Antibody variants against a Streptomycetaceae PAS domain-containing protein

This site on a PAS domain-containing protein from Streptomycetaceae posed a mixed chemical problem: its helices and loops set leucines and valines beside arginines and aspartates, so a binder had to cover greasy surface without stranding charges. All structures and outcomes here were computed, and none was tested experimentally.

Target: MSHSLPGTATAPDPALQGWGAAVEWDLLRDTVQWSPAAYPLLARDPGLGPLTLDQLPAQLVPQDRPVLRRMVTEALVHGRPVEGVVRVDRGPGQSPVHCAGRARRGPDGQVVSLRLVLSPR

Starting antibody Fv: VH: QVQLVQSGAEVKKPGSSVKVSCKASGGSFNSYPVHWVRQAPGQGLEYLGYIDLRKGTINYNEKFKGRVTITADKSTSTAYMELSSLRSEDTAVYYCARILYFDGVDLHEYWGQGTMVTVSS VL: DVVMTQSPLSLPVTLGQPASISCRSSQSLVDSDGESDLYWFQQRPGQSPRRLIYKASNRFLGVPDRFSGSGSGTDFTLKISRVEAEDVGVYYCMQSLQFPRTFGQGTKLEIK

Backbone model:
């Protein structure tokens, strides 16, 4: 059964079409938006809502948490576009997820948000 | 345009209390801790403690145990630091800071403008 | 508490010359990832503190590359390769490995 909601006016995000997912953290307003496809990719129950940025490493195998930290640091501190693969912990197994993204900055150069596009590997 | 705006300067007598406010203008701090630091005139920085609303934790520097109380009001995005039994050596500029904490690293922070508290007879 | 000791406390420097500030901690600052949890701050007169360096050696965005941090464990150094007039202020190291966060005494950098 489709879970499309009436009144959603946003143009389709490539991640919403089954090839990937978008996640965004607005760091100034302290809000989080995950596309519906992000939840299965990150092994997160949609009923629990999205994770904040600091909670995200807990979804990964421990060995890959430094990979995510480096991507986030490069985006937020150095303003660089980032790309990498991290393995999501599935309990008895794991699944690789490709991440790509960048931070957005306001007119004064402050970081405003971080957006990642996720896809299965 | 998110700023941390602190309450105005205060002149207090020894033995009294002061409560300094720190409001997130145009945003929130629910997902990240608010830290409090002070600086006596001509002196270095001294850490007071923090409140983390999402985790429900509050920690105080033990040097101030029993005299400092840190609270927050989630609905107004305002944190408070109250220091009781004031002494002349509590004269200082008091700062709040909202810190983006990621996987053990403080990546970015937003500081309040500081609140001068003067304790004199 | 982790004690942070800076030297020198006063650092007069000729414009264009290098400056070096030492910071020592009473305990190792190495975290579980093998990095040292040491920050450097700059505080210009009349301003809030500004971060320069995280994890001992990493510059924050907007910090000029004449600033560099080094060291690990308990011994750390902040260097300014060529001091400029805008560098006047007080420099602090801070550890965040153990609560409470603690600062060094500060090093006041002045132009001769």

Numbering is sequential along each chain. Antibody residues are marked heavy or light, and all others belong to the target. Each mutant was made from the best design so far, the parent.

1. Under light Leu61 to Thr, the predicted interface became neither stronger nor weaker, and the parent stayed. This CDR-L2 residue stopped packing against His78 and Arg105 but still hydrogen-bonded to the Val77 backbone, suggesting that the leucine's packing mattered little.

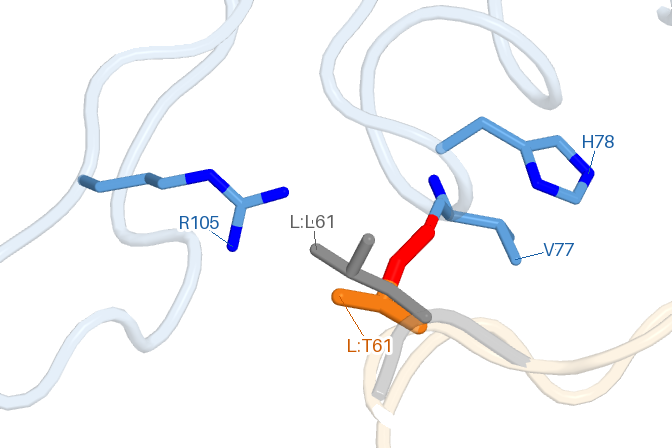
Light Leu61 to Thr beside Val77, His78 and Arg105, with the old side chain gray, the new one orange and target residues blue. Here and below, any dashes link polar atoms that lie close in one sampled model; the description keeps to bonds found in a majority of the models.

2. The mutant combining heavy Arg98 to Leu and heavy Leu107 to Pro was predicted to bind far less strongly than the parent. In CDR-H3, the arginine had hydrogen-bonded to the Leu27 backbone, while the leucine covered Thr73, Leu76 and Val77. No reliable complex emerged, and either edit could have been responsible.

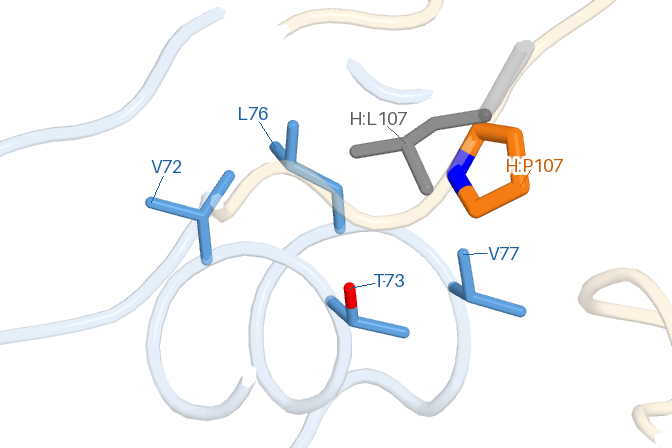
Heavy Leu107 to Pro, overlaid on the parent's pose, with Val72, Thr73, Leu76 and Val77.

3. When heavy Asp103 to Glu was introduced, predicted binding improved, and the mutant became the parent. This CDR-H3 residue gave up its salt bridge to Arg69 but still lay against that arginine and now reached Pro57. The extra methylene probably allowed a better fit.

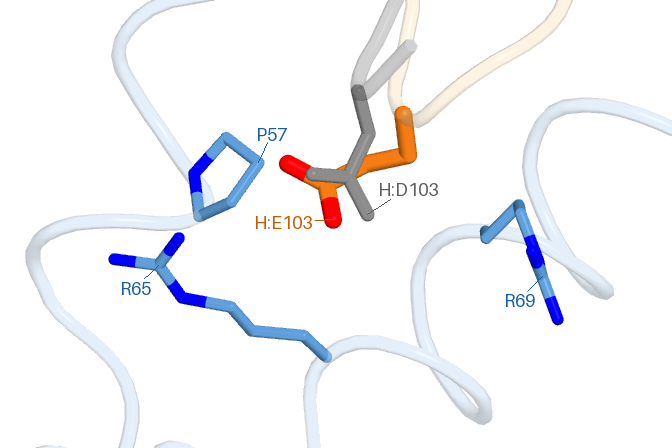
Heavy Asp103 to Glu with Pro57, Arg65 and Arg69.

4. Changing heavy Tyr32 to Phe and light Leu61 to Ser was neutral for modelled binding, and neither edit was kept. The CDR-H1 ring stayed on Leu27 but left Asp30. The serine only grazed Val77, without the leucine's backbone hydrogen bond or His78 contact. Opposing effects could have cancelled.

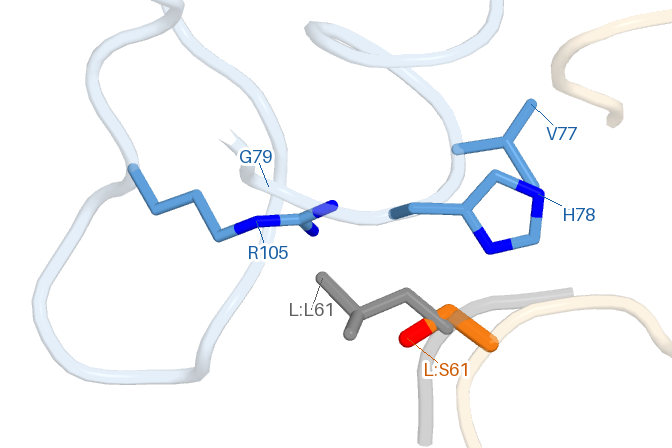
Light Leu61 to Ser with Val77, His78, Gly79 and Arg105.

5. Grafting heavy Gly27 to Trp onto the parent left its computed grip about the same, so the parent stood. The CDR-H1 glycine had brushed Arg29, whereas tryptophan rested on Leu28. Neighbouring hydrogen bonds to Arg29 and Asp30 disappeared, perhaps offsetting the new packing.

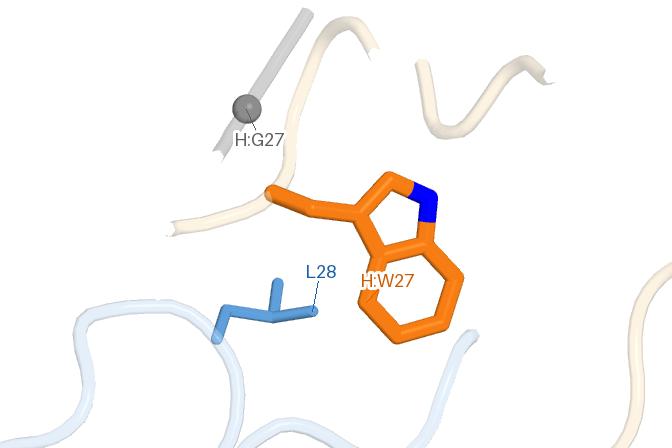
Heavy Gly27 to Trp beside Leu28, with the parent overlaid on the mutant's pose.

6. With heavy Asn30 to Asp and heavy Phe102 to Glu, the mutant fell far below the parent in predicted binding and could not be placed with confidence. The CDR-H1 asparagine had made a backbone hydrogen bond to Asp30. The CDR-H3 phenylalanine had nestled among Leu53, Asp54, Pro57, Leu68, Arg69 and Val72. Burying a carboxylate there was probably costly, though the edits were not separated.

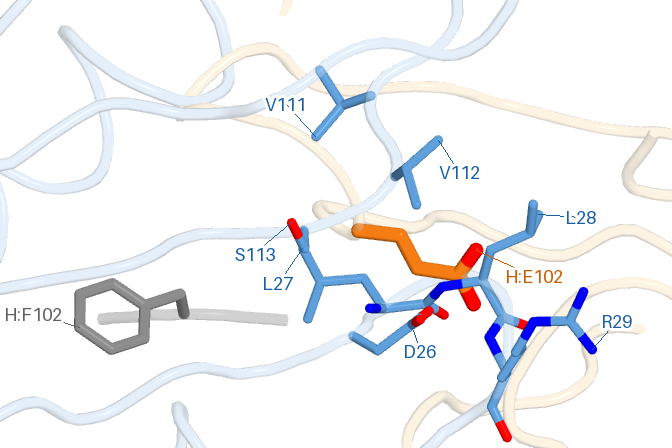
Heavy Phe102 to Glu, overlaid on the parent's pose, with target residues including Leu27, Leu28, Arg29 and Val111.

7. Under light Tyr54 to Arg and light Leu61 to Phe, the modelled interface became weaker, and both were dropped. The framework tyrosine had touched Thr73 and Val77 and hydrogen-bonded to His78; arginine kept only Val77. The phenylalanine retained the leucine's contacts and added Gly79 and Arg105. That cast suspicion on losing the tyrosine, without proving it.

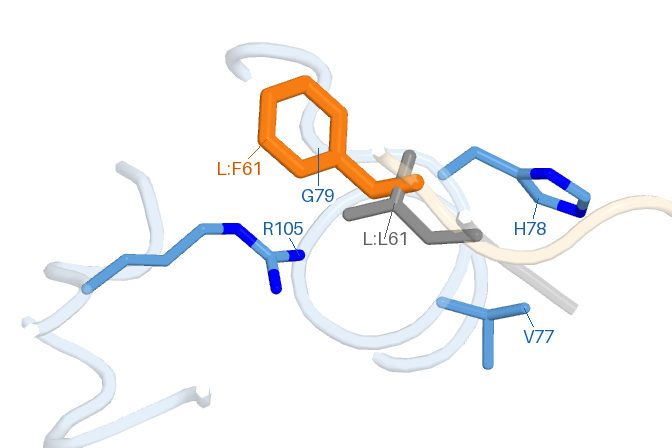
Light Leu61 to Phe with Val77, His78, Gly79 and Arg105.

8. The mutant carrying heavy Val105 to Leu and heavy Glu109 to Asp was expected to bind more strongly, and it became the parent. Neither CDR-H3 position had made steady target contact. The leucine now skimmed Arg69 and Thr73, the aspartate stayed clear, and heavy Glu103 gained a salt bridge to Arg65. Either edit may have adjusted the loop.

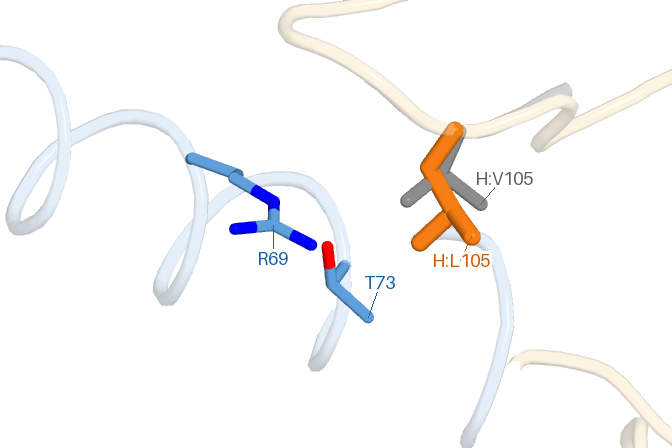
Heavy Val105 to Leu with Arg69 and Thr73.

9. When heavy Ser28 to Thr was introduced, predicted binding was essentially unchanged, and serine was retained. Both residues hydrogen-bonded to Asp30 from CDR-H1, so the added methyl group apparently offered little.

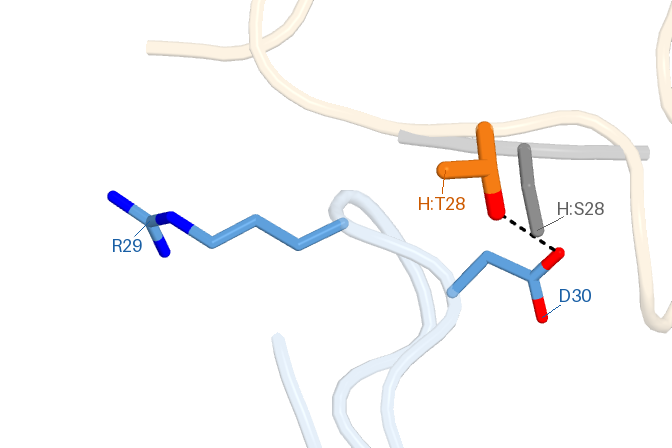
Heavy Ser28 to Thr with Arg29 and Asp30.

10. The heavy Leu100 to Gly edit hurt computed binding severely, leaving no trustworthy complex. The leucine had rested against Leu27. Glycine removed that hydrophobic side chain and may also have made CDR-H3 too flexible.

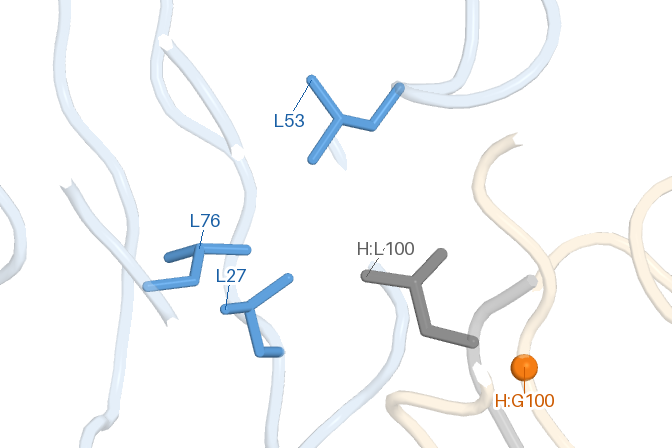
Heavy Leu100 to Gly with Leu27, Leu53 and Leu76.

11. Grafting heavy Tyr110 to Pro onto the parent greatly loosened its predicted grip, and its placement became uncertain. The tyrosine, at the end of CDR-H3, had lain against Leu28 and Gln110. Proline lacks both that broad ring and a backbone NH, so packing and loop shape may both have suffered.

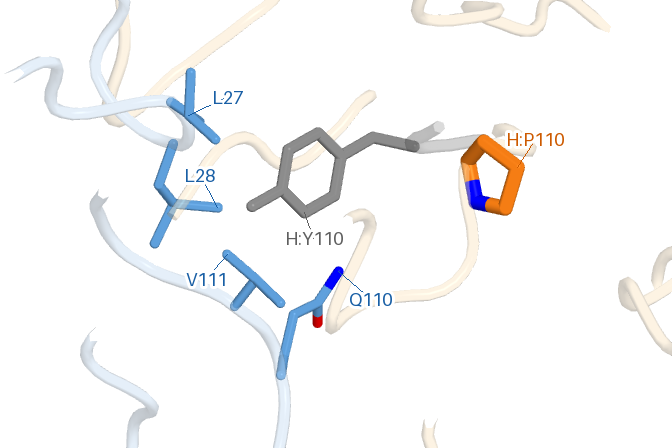
Heavy Tyr110 to Pro, overlaid on the parent's pose, with Leu27, Leu28, Gln110 and Val111.

12. Heavy Phe102 to Pro underperformed the parent by a wide margin in modelled binding, with no dependable docking. This time the ring between Leu53, Pro57, Leu68 and Val72 was replaced on its own. Proline presumably could not fill that space, and may have bent the loop.

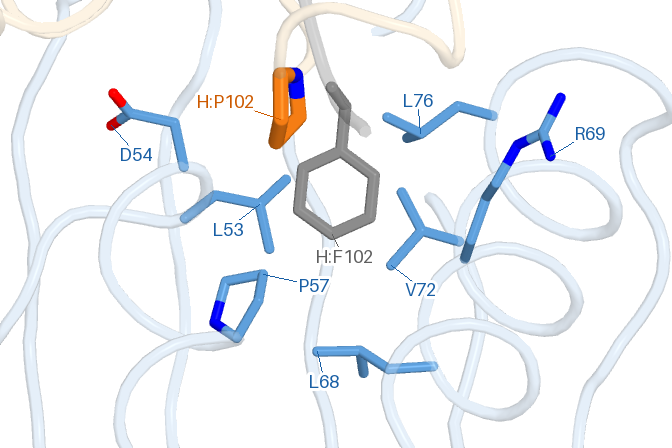
Heavy Phe102 to Pro, overlaid on the parent's pose, with target residues including Leu53, Pro57, Leu68 and Val72.

13. Under light Leu61 to Ser alone, the predicted interface became stronger, and the edit was carried forward. Leucine had made a backbone hydrogen bond with Val77 and leaned on His78 and Arg105; serine merely brushed Val77 and His78. Elsewhere, heavy Ser28 gained a backbone bond with target Leu28 while heavy Asn30 lost its bond to Asp30. These contacts did not readily explain the gain.

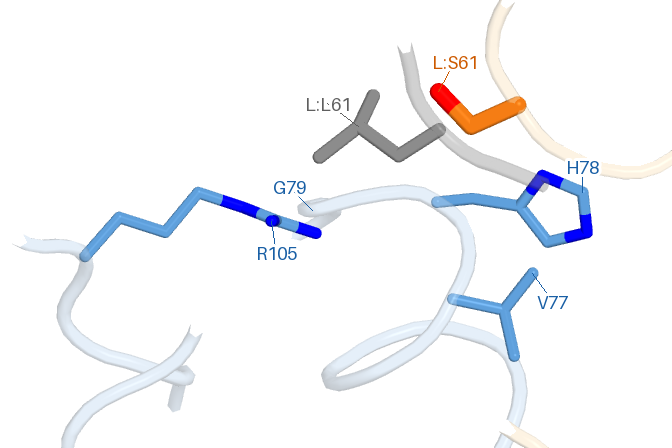
Light Leu61 to Ser with Val77, His78, Gly79 and Arg105.

14. The light Phe60 to Ser mutant was predicted to bind far less strongly than the parent, and no convincing arrangement was found. The CDR-L2 ring had covered Val77. A small polar residue probably could not shield that valine or support the loop as well.

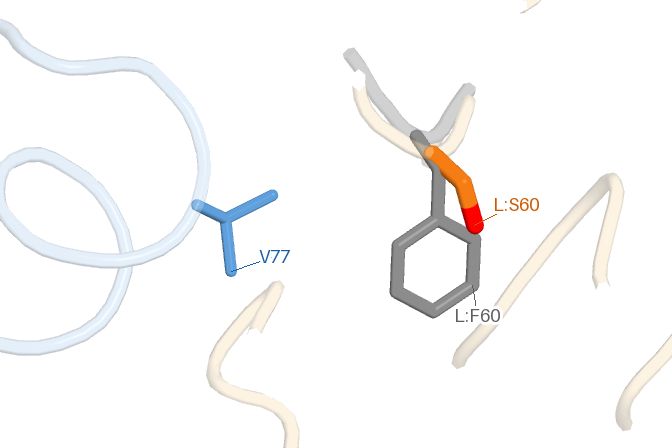
Light Phe60 to Ser, overlaid on the parent's pose, with Val77.

15. When heavy Tyr32 to Phe and light Asp33 to Trp were introduced together, computed binding improved, giving a new parent. In CDR-L1, tryptophan sacrificed a salt bridge to Arg69 but spread across both that residue and Pro66. The phenylalanine traded packing on Leu27 for glancing contacts with Leu27, Asp30 and Asp54, and CDR-H1 regained hydrogen bonds to Arg29 and Asp30. An indole suits proline and arginine surfaces, but neither edit was tested alone.

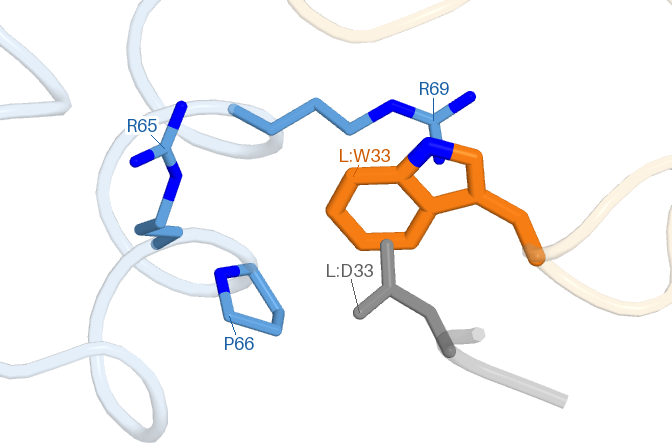
Light Asp33 to Trp with Arg65, Pro66 and Arg69.

16. Changing heavy Arg98 to Lys and heavy Phe102 to Val hurt predicted binding badly and left the complex ill-defined. The arginine had hydrogen-bonded to the backbones of Leu27 and Leu28, and the phenylalanine had occupied its hydrophobic pocket. Preserving charge and hydrophobicity was apparently not enough, though the damage could not be apportioned.

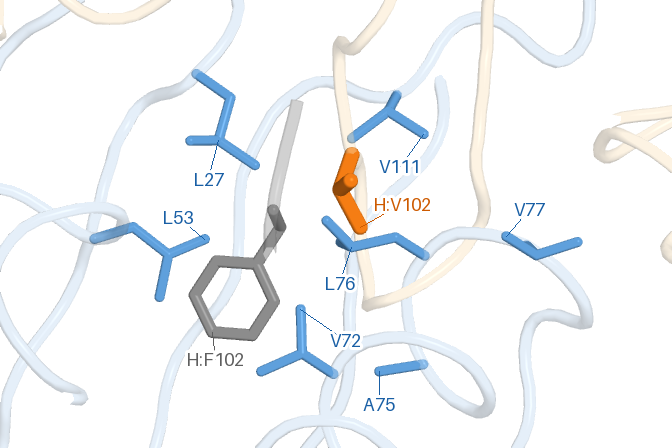
Heavy Phe102 to Val, overlaid on the parent's pose, with target residues including Leu27, Leu53, Val72 and Leu76.

17. Grafting heavy Glu103 to Leu onto the parent sharply loosened its modelled grip. Leucine kept the Pro57 and Arg69 contacts and lay against Arg65, but could not form the salt bridge. Heavy Arg98 also lost its bonds to Leu27 and Leu28. Taken with the aspartate result, this suggested that the position needed both reach and negative charge.

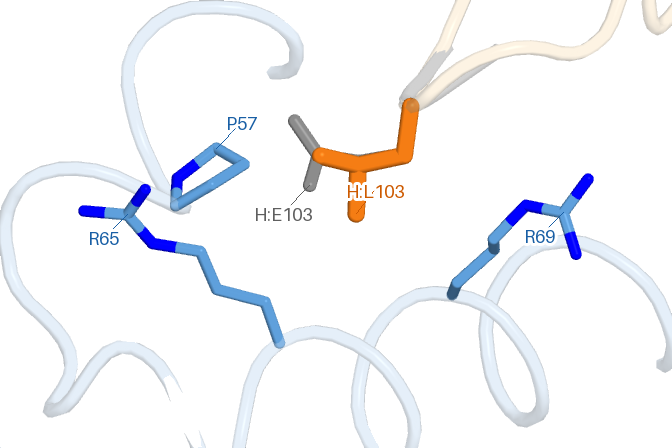
Heavy Glu103 to Leu with Pro57, Arg65 and Arg69.

The best design was mutant 15, with a confidently modelled interface and far better predicted binding than the start. It carried heavy Tyr32 to Phe, heavy Asp103 to Glu, heavy Val105 to Leu, heavy Glu109 to Asp, light Asp33 to Trp and light Leu61 to Ser.

Final design: VH: QVQLVQSGAEVKKPGSSVKVSCKASGGSFNSFPVHWVRQAPGQGLEYLGYIDLRKGTINYNEKFKGRVTITADKSTSTAYMELSSLRSEDTAVYYCARILYFEGLDLHDYWGQGTMVTVSS VL: DVVMTQSPLSLPVTLGQPASISCRSSQSLVDSWGESDLYWFQQRPGQSPRRLIYKASNRFSGVPDRFSGSGSGTDFTLKISRVEAEDVGVYYCMQSLQFPRTFGQGTKLEIK

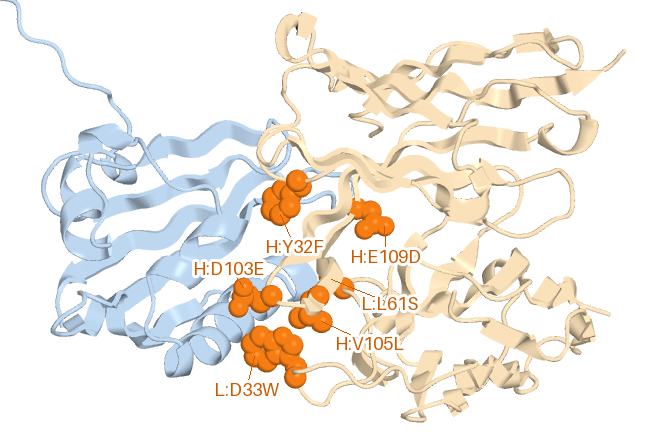
The final complex, with the target pale blue, the antibody pale orange and side chains that differ from the start as orange spheres.

The predictions favored an interface built around CDR-H3: an aromatic ring at heavy 102 among Leu53, Pro57, Leu68 and Val72, a glutamate at heavy 103 beside Arg65 and Arg69, a leucine at heavy 100 on Leu27, and a tyrosine at heavy 110 on Leu28. They also favored the ring of light Phe60 over Val77. Paired edits gave less direct support to heavy Arg98 for backbone hydrogen bonding, and to heavy Leu105, heavy Leu107, light Tyr54 and light Trp33 for packing along the helical surface.

A small polar residue sufficed at light 61, and extra bulk at heavy 27 or heavy 28 brought no predicted benefit. The changes to avoid were shrinking the hydrophobic anchors, putting proline at CDR-H3 contact positions, removing the charge at heavy 103 and, probably, placing an acid in the pocket around heavy 102.